# Minibinder mutations against a DtxR-type helix-turn-helix protein

A phenylalanine ring on one of the target's helices, surrounded by binder side chains, marks the site studied here. The target is an HTH DtxR-type domain-containing protein from Candidatus Hadarchaeia, possibly a single domain of it, and the binder has 79 residues. All structures and binding outcomes below are computed predictions, not measurements.

Target sequence: MVKVTVTENEARYLKLIYRKQVEDGSLVGTTDLAKWLRVRPATATEVIQNLSRKNMLKYRPYHGVELTGKGIREARKLLRKHRILERLFFDFLKYDVRRSCAEASKIDYHASMDFINDICRAYGHPDQCPCQKTIFSDPLCEKRR

Starting binder sequence: DEIEVNNGDITDLKLPEDADENTRFRMSIEVVRDGNPETLTLPDLTLEDAKLLFDYFKKAGEDLAKEGGTLTMRIRKVQ

Computed backbone of the complex, before any changes:
């Protein structure tokens, strides 16, 4: 089986779908995603089809998109990186919540989990971001403490 | 052996020529606002993570300077 990696743009979709579908309990349609991400509907549809081919989500007419178990696991890894960086920018650089989110988005995809885990240890294993959303754990973070 | 960068004064980071994927770096980042220092230390960075942090905190240091603060990065190879 070929190991499949999401692109940086696809990661933006996975994080957003997780937040809306899993954390907020909302149905997520392709039109909603296009609006939130400020892209054309055809662009959002193309990205959703690519994520479906990668087994990250299922697209169901009239019910929108639904993350698979694989999609949930991938989104949680991406959100751990994002939310640890938000913690850093809020606590260390004293950015407000909105700026912390914007700055975290610039580098979260590229940051290694090892680097994220170093930040996590430095801040005492925070369990919430500044927006009070969950920071998902990584077993390797606790082993290096 | 330690490289020090203040508020983004160095345009390009030059790390040891013998650095490879197994080389590790210790980086400390100190921010001072109103005379109050705070320090973040990252003890075991790869080359790629060190470059990412350098590029990001160089820009953050330029922004902090506009607000009257200082940002200092110190980077060294782990022995």
């Amino acid at each position: 089986m070929v190991k499949v990696t999401v692109t940086e743009n696809e990661a933006r979709y996975l994080k957003l779908i997780y937040r809306k579908q899993v954390e907020d309990g909302s149905l997520v349609g392709t039109t909603d995603l296009a609006k939130w991400l400020r892209v054309r509907p055809a662009t959002a549809t193309e990205v959703i089809q690519n994520l479906s081919r990668k087994n990250m989500l299922k697209y169901r007419p009239y019910h929108g998109v639904e993350l698979t178990g694989k999609g949930i696991r991938e989104a949680r890894k991406l959100l751990r990186k994002h939310r640890i960086l938000e913690r850093l920018f809020f606590d260390f650089l004293k950015y407000d919540v909105r700026r912390s989110c914007a700055e975290a988005s610039k580098i979260d995809y590229h940051a290694s989990m090892d680097f994220i885990n170093d930040i996590c240890r430095a801040y005492g294993h925070p369990d919430q971001c500044p927006c009070q959303k969950t920071i998902f754990s990584d077993p390797l973070c606790e082993k290096r403490r | 052996d330690e490289i020090e960068v203040n508020n983004g004064d160095i345009t390009d980071l030059k790390l040891p020529e013998d650095a490879d994927e197994n080389t590790r770096f210790r980086m400390s980042i100190e921010v001072v606002r109103d005379g109050n220092p705070e320090t973040l230390t990252l003890p075991d960075l790869t080359l790629e993570d060190a470059k990412l942090l350098f590029d990001y905190f160089k820009k953050a240091g330029e922004d902090l300077a506009k607000e009257g603060g200082t940002l200092t990065m110190r980077i060294r190879k782990v022995q």

That ring is target Phe92, met by binder Ile29, Val31, Glu38 and Leu40 from the second and third strands and by Phe57 from the first helix. Binder Leu42, Leu45, Asp49 and Leu53 gather around target Phe115, while the helix also runs past target His110, Ile107, Glu103 and Arg99. Every mutation is made in the binder, on the current lead, which is initially the starting design.

## 1. Arg33 to Val, Asp49 to Tyr

With Arg33 to Val and Asp49 to Tyr, the complex seems far more loosely bound in the prediction. In the lead, strand residue Arg33 hydrogen-bonds to the backbone of target Leu93 and lies against target Lys94, while helix residue Asp49 hydrogen-bonds to target Ser112. Valine cannot make the first bond, and tyrosine may be too bulky for the second. The mutant cannot be placed reliably on the target and is dropped.

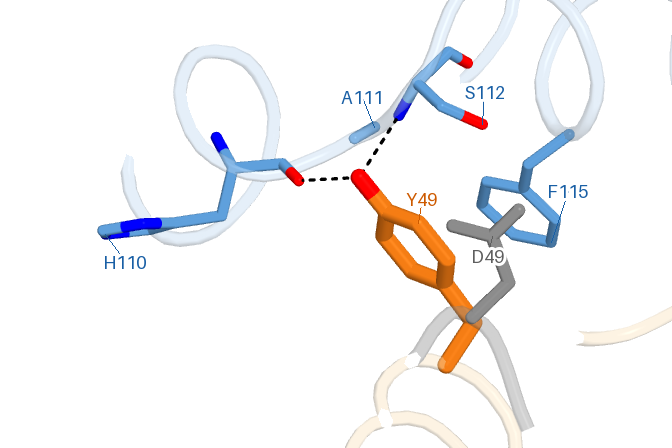
Binder Asp49 to Tyr near target Ser112 and Phe115, with the old side chain gray, the new one orange and target residues blue. Only one of the repeated predictions is pictured each time, with dashes for its possible hydrogen bonds; only those that persist from model to model count as bonds in the text.

## 2. Leu42 to Asn, Leu45 to Ser, Leu53 to Lys

The mutant carrying Leu42 to Asn, Leu45 to Ser and Leu53 to Lys is predicted to engage the target much less strongly than the current lead. These leucines, from strand, loop and helix respectively, cover target Phe115, and Leu42 also reaches target Asp118 and Ile119. Polar replacements probably dismantle this hydrophobic cluster. No dependable binding mode emerges, and the lead stands.

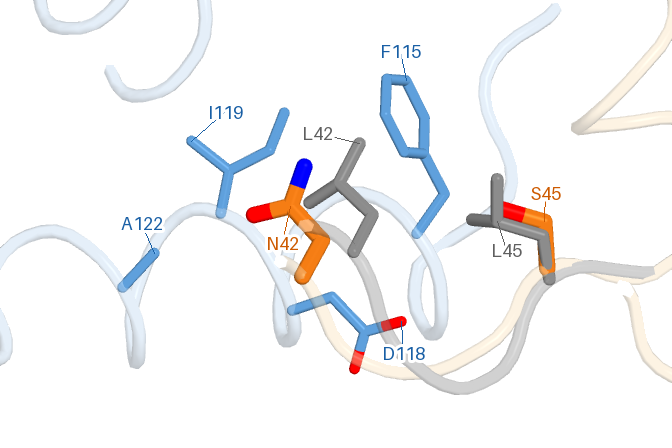
Leu42 to Asn and Leu45 to Ser, laid onto the earlier design's pose near target Phe115, Asp118 and Ile119.

## 3. Leu40 to Ile, Leu52 to Phe, Ala60 to Phe

The computed outcome of Leu40 to Ile, Leu52 to Phe and Ala60 to Phe is a loss of binding. Ile40 adds target Ala122 to its contacts, and Phe60 presses on target Leu93 and Tyr95, which alanine only grazed. However, Phe52 keeps target Ile107 while losing His110 and Ala111, and the binder's Asp63 no longer pairs with target Arg99. The added rings may prevent the helix from seating properly. None is kept.

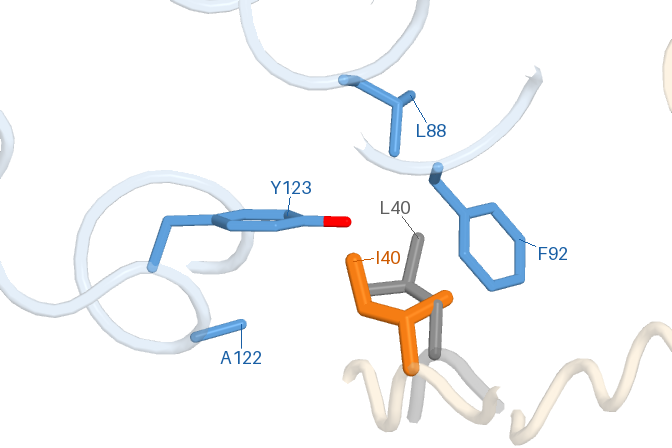
Leu40 to Ile beside target Phe92, Ala122 and Tyr123.

## 4. Leu45 to Phe, Leu53 to Phe, Phe57 to Leu

With Leu45 to Phe, Leu53 to Phe and Phe57 to Leu, the modelled complex seems much more loosely bound. Both new rings still meet target Phe115, and Phe53 also reaches target Leu88. Leu57, though, loses the hold that phenylalanine had on target Phe92 and Leu93. That gap is a plausible cause, as is crowding around Phe115, and the mutant is discarded.

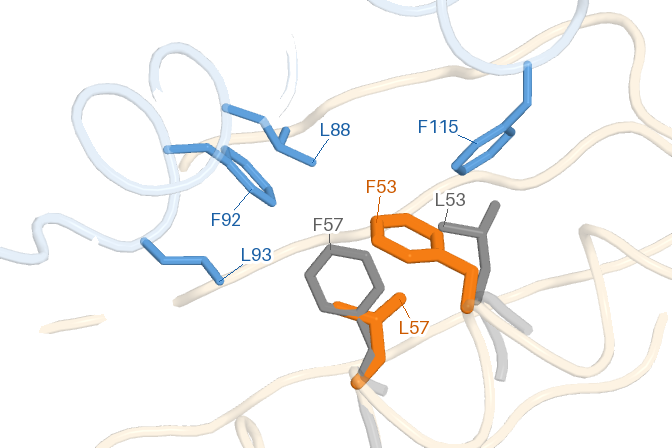
Leu53 to Phe and Phe57 to Leu among target Leu88, Phe92, Leu93 and Phe115.

## 5. Asp9 to Lys, Val31 to Ile, Asp44 to Asn

The mutant with Asp9 to Lys, Val31 to Ile and Asp44 to Asn is expected to engage the target about as strongly as the current lead. Loop position 9 makes no lasting contact, Ile31 rests on target Phe92 as valine did, and loop position 44 only brushes target Asp118 either way. The lead is unchanged.

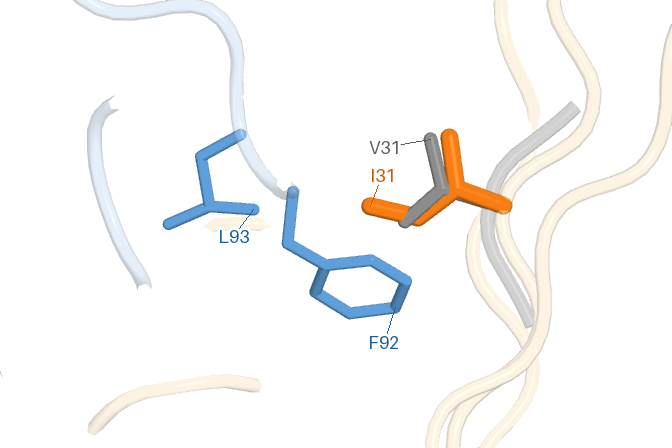
Val31 to Ile next to target Phe92 and Leu93.

## 6. Ile10 to Asp, Val31 to Ile

The predicted outcome of Ile10 to Asp and Val31 to Ile is a gain in binding. Ile31 again sits on target Phe92, and loop position 10 stays clear of the target. Because Ile31 also appeared in the preceding neutral mutant, Asp10 may contribute, but the contacts do not explain the gain. Both mutations enter the current lead.

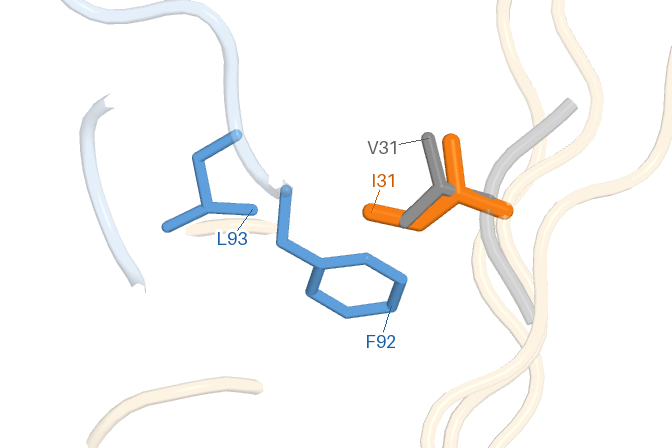
Val31 to Ile with target Phe92 and Leu93.

## 7. Glu38 to Asp, Leu71 to Met

With Glu38 to Asp and Leu71 to Met, the computed complex seems just as tightly bound. The shorter Asp38 stays against target Phe92 but gives up the salt bridge to target Lys94, suggesting that this ion pair contributes little. Met71, on the fourth strand, newly grazes target Leu93. Neither is retained.

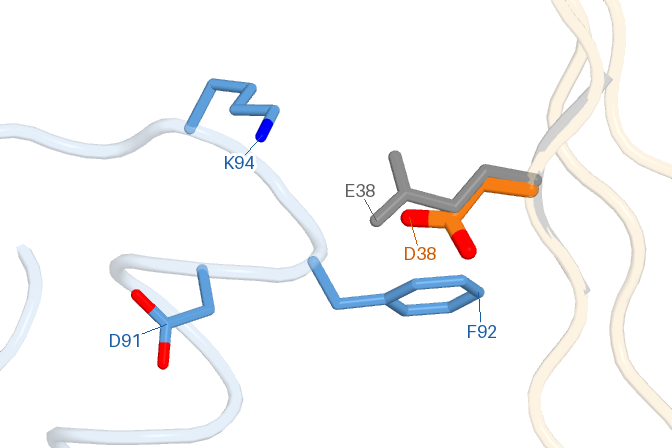
Glu38 to Asp near target Phe92 and Lys94.

## 8. Leu40 to Ile, Tyr56 to Phe

The mutant with Leu40 to Ile and Tyr56 to Phe is predicted to engage the target as strongly as the current lead. Ile40 extends from target Phe92 to Ala122 and Tyr123. On the helix, Phe56 lacks the hydroxyl that bonded to target Glu103, but still lies against that residue and target Phe89, and adds target Leu93 and Ile107. Broader packing may offset the missing hydrogen bond. The lead stays.

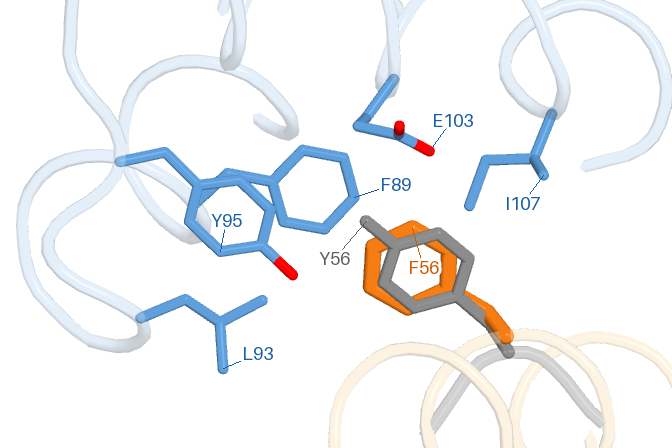
Tyr56 to Phe among target Phe89, Leu93, Glu103 and Ile107.

## 9. Asp49 to Ser, Tyr56 to Met

The modelled outcome of Asp49 to Ser and Tyr56 to Met is a loss of binding. Ser49 still touches target Phe115 but forfeits the hydrogen bonds to the side chain and backbone of target Ser112. Met56 contacts target Phe89 and Ile107 and leaves Glu103. Losing either the carboxylate or the ring could be responsible, and both mutations are set aside.

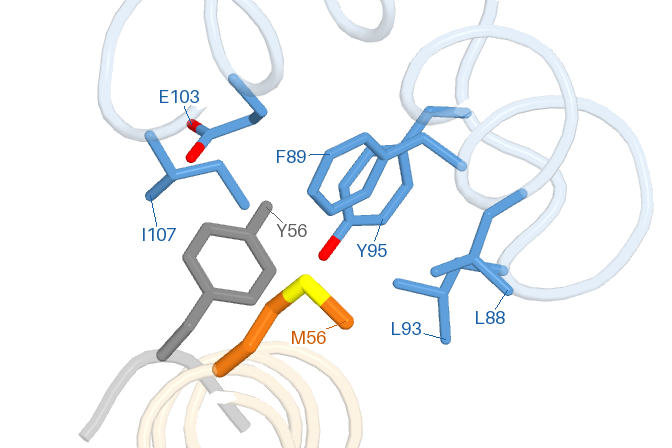
Tyr56 to Met near target Phe89, Glu103 and Ile107.

## 10. Ala19 to Lys, Glu38 to Asp, Asp44 to Asn

With Ala19 to Lys, Glu38 to Asp and Asp44 to Asn, the predicted complex seems about as tightly bound. Loop position 19 is off the interface, and Asn44 remains at the fringe near target Asp118. Asp38 once more loses the salt bridge to target Lys94 without evident cost. The lead is kept.

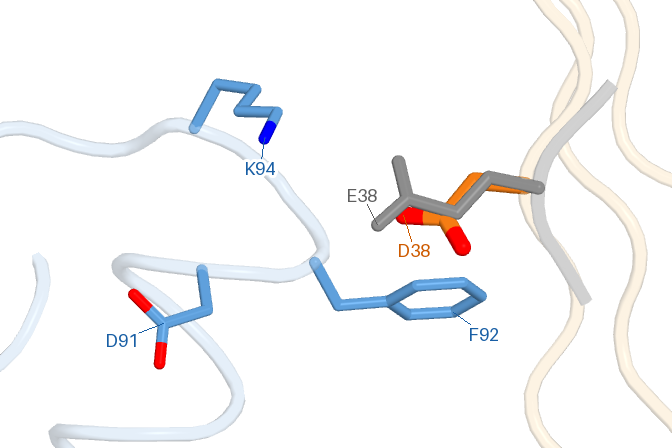
Glu38 to Asp beside target Asp91, Phe92 and Lys94.

## 11. Asp1 to Asn, Asp10 to Glu

The mutant with Asp1 to Asn and Asp10 to Glu is expected to engage the target as strongly as the current lead. Neither loop position holds a contact before or after. A salt bridge appears between binder Asp44 and target Arg144, with no apparent benefit, and the mutations are not adopted.

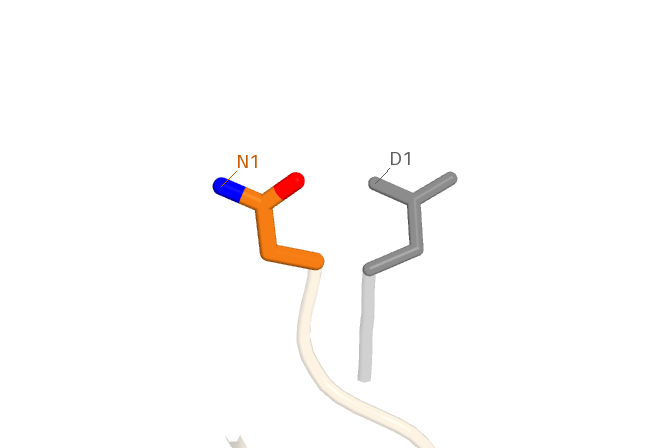
Asp1 to Asn, with no target residue close enough to draw.

## 12. Leu42 to Met, Asp49 to Ser

The computed outcome of Leu42 to Met and Asp49 to Ser is a loss of binding. Flexible Met42 only skims target Phe115, Asp118 and Ile119, where branched leucine sat firmly. Ser49 again fails to bond to target Ser112, and binder Leu52 slips off target Ile107 and His110. Ser49 is now common to two losses, which implicates it without isolating it. The lead stands.

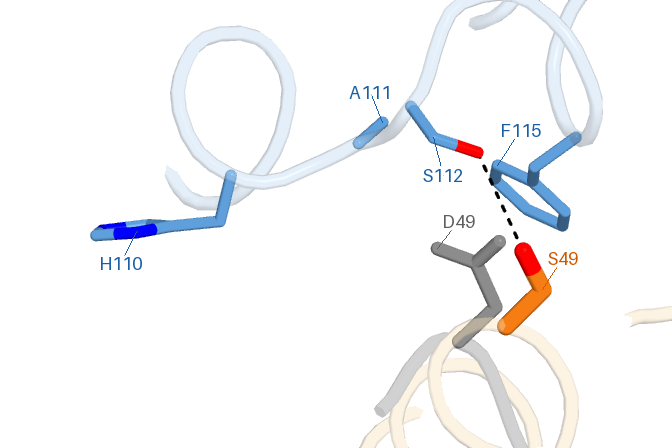
Asp49 to Ser near target Ser112 and Phe115.

## 13. Leu52 to Ala, Tyr56 to Asp

With Leu52 to Ala and Tyr56 to Asp, the modelled complex seems far more loosely bound. Alanine no longer reaches target Ile107, His110 or Ala111. Asp56 still touches target Phe89 but puts a negative charge beside target Glu103, probably turning a hydrogen bond into a repulsion. The mutant is dropped.

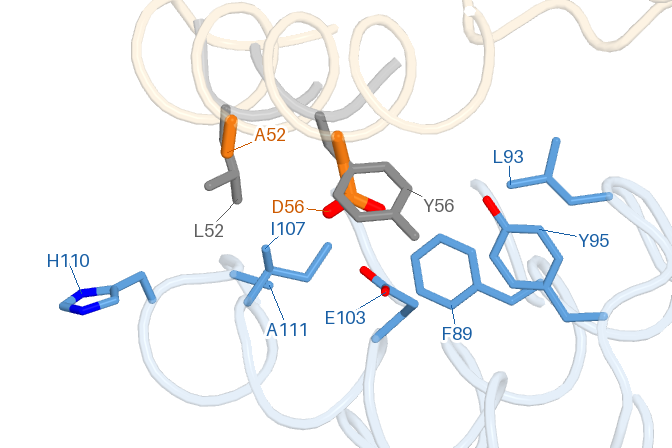
Tyr56 to Asp and Leu52 to Ala facing target Phe89, Glu103, Ile107 and His110.

## 14. Arg33 to Phe, Asp44 to Phe, Leu52 to Gln

The mutant with Arg33 to Phe, Asp44 to Phe and Leu52 to Gln is predicted to engage the target much less strongly than the current lead. Phe33 loses arginine's hydrogen bonds to the backbone of target Phe92 and Leu93, and Phe44 only brushes target Asp118. Gln52 bonds to the backbone of target Ile107 but leaves Ala111, and binder Leu42 loses target Asp118 and Ile119. The new bond seemingly cannot compensate, so nothing is carried forward.

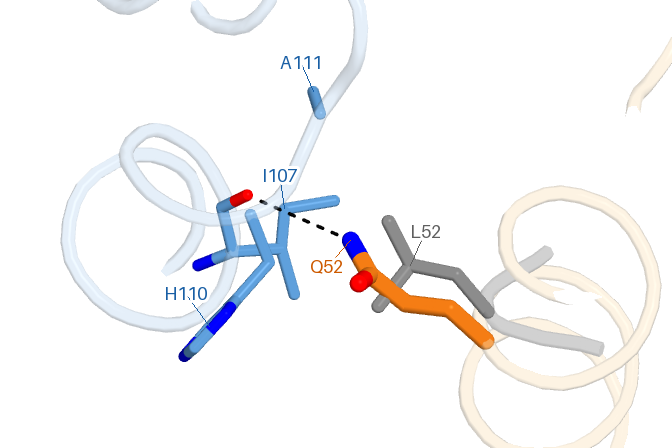
Leu52 to Gln beside target Ile107, His110 and Ala111.

## 15. Arg33 to Gln, Phe57 to Ile

The predicted outcome of Arg33 to Gln and Phe57 to Ile is a large loss of binding. Both positions lose their hold around target Phe92 and Leu93. Glutamine can donate hydrogen bonds but probably lacks arginine's reach, and isoleucine, like leucine earlier, appears too small to replace the ring. The lead is unchanged.

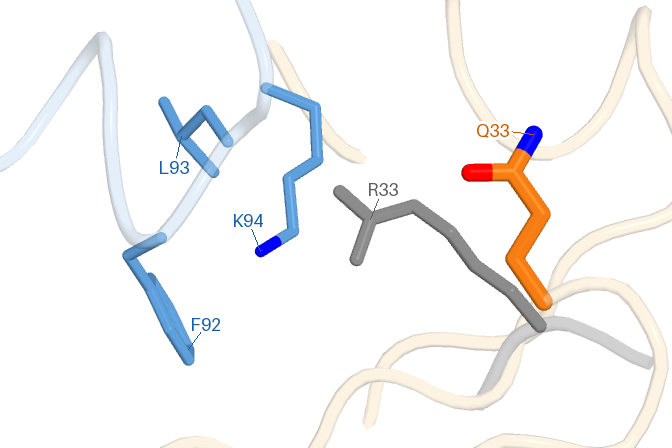
Arg33 to Gln near target Phe92, Leu93 and Lys94.

## 16. Asp44 to His, Asp63 to Gln

With Asp44 to His and Asp63 to Gln, the computed complex seems just as tightly bound. His44 stays marginal to target Asp118. On the helix, neutral Gln63 trades the salt bridge with target Arg99 for a glancing contact, so this pairing also appears dispensable. Neither mutation is kept.

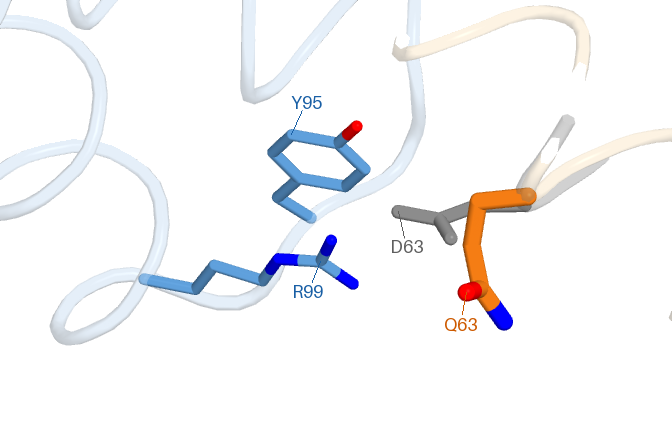
Asp63 to Gln near target Tyr95 and Arg99.

## 17. Ile31 to Phe, Glu38 to Ile

The mutant with Ile31 to Phe and Glu38 to Ile is expected to engage the target far less strongly than the current lead. Both strand positions border target Phe92 in the lead, and a ring and a branched side chain may overfill that space. The mutant has no reliable placement to confirm this, and it is discarded.

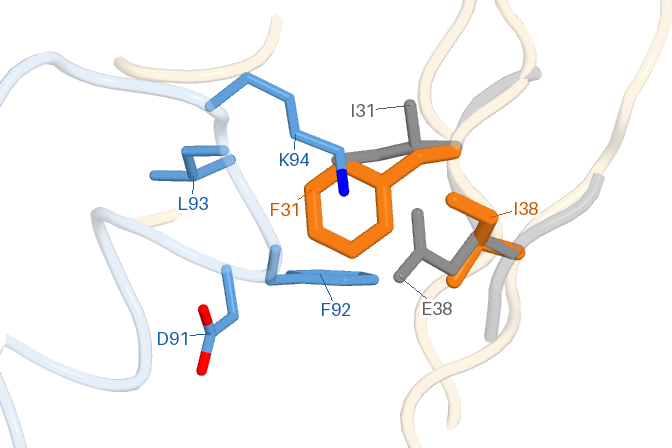
Glu38 to Ile and Ile31 to Phe, laid onto the earlier design's pose near target Phe92 and Lys94.

## 18. Ile29 to Ser, Leu47 to Tyr, Asp63 to Glu

The modelled outcome of Ile29 to Ser, Leu47 to Tyr and Asp63 to Glu is a gain in binding. Ser29 still touches target Phe92, helix position 47 remains off the interface, and the longer Glu63 preserves the salt bridge to target Arg99. Binder Leu45 regains contact with target Phe115. These small shifts single out no cause, and all three mutations are carried forward.

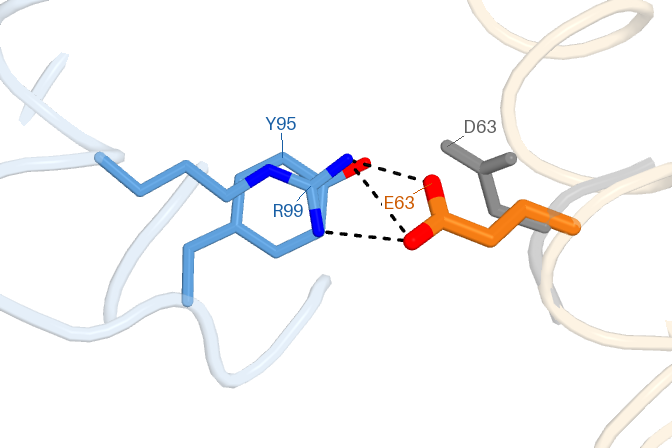
Asp63 to Glu beside target Tyr95 and Arg99.

## What the predictions favor at this site

The best design is mutant 18, which combines Asp10, Ser29, Ile31, Tyr47 and Glu63. It has a confidently modelled interface and is predicted to bind better than the start.

Final binder sequence: DEIEVNNGDDTDLKLPEDADENTRFRMSSEIVRDGNPETLTLPDLTYEDAKLLFDYFKKAGEELAKEGGTLTMRIRKVQ

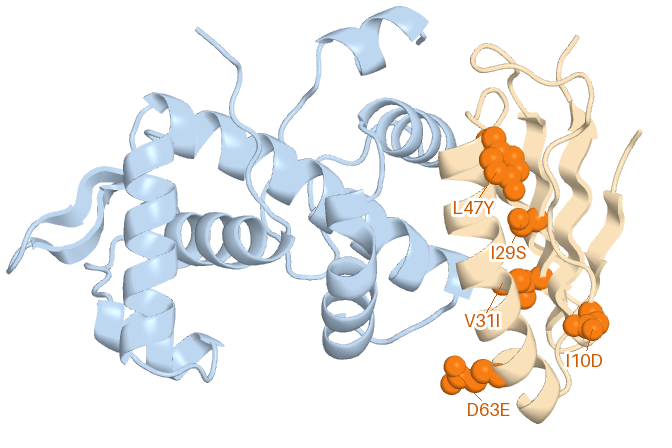
The final complex, target pale blue and binder pale orange, with side chains that differ from the start as orange spheres.

Because the mutations come in groups, individual preferences are inferences. Around target Phe92 and Leu93, the predictions favor an aromatic ring at binder position 57, arginine at 33 to reach the backbone, valine or isoleucine at 31, and leucine or isoleucine at 40. Around target Phe115, they favor leucines at 42, 45 and 53, with aspartate at 49 bonding to target Ser112. Along the binder helix, they favor leucine at 52 against target Ile107, His110 and Ala111, and tyrosine or phenylalanine at 56 against target Phe89.

The salt bridges from binder positions 38 and 63 appear optional, and position 44 accepts asparagine or histidine. The changes to avoid are polar residues over target Phe115, a negative charge beside target Glu103, shorter side chains at 33, 49, 52 or 57, and added bulk that crowds target Phe92.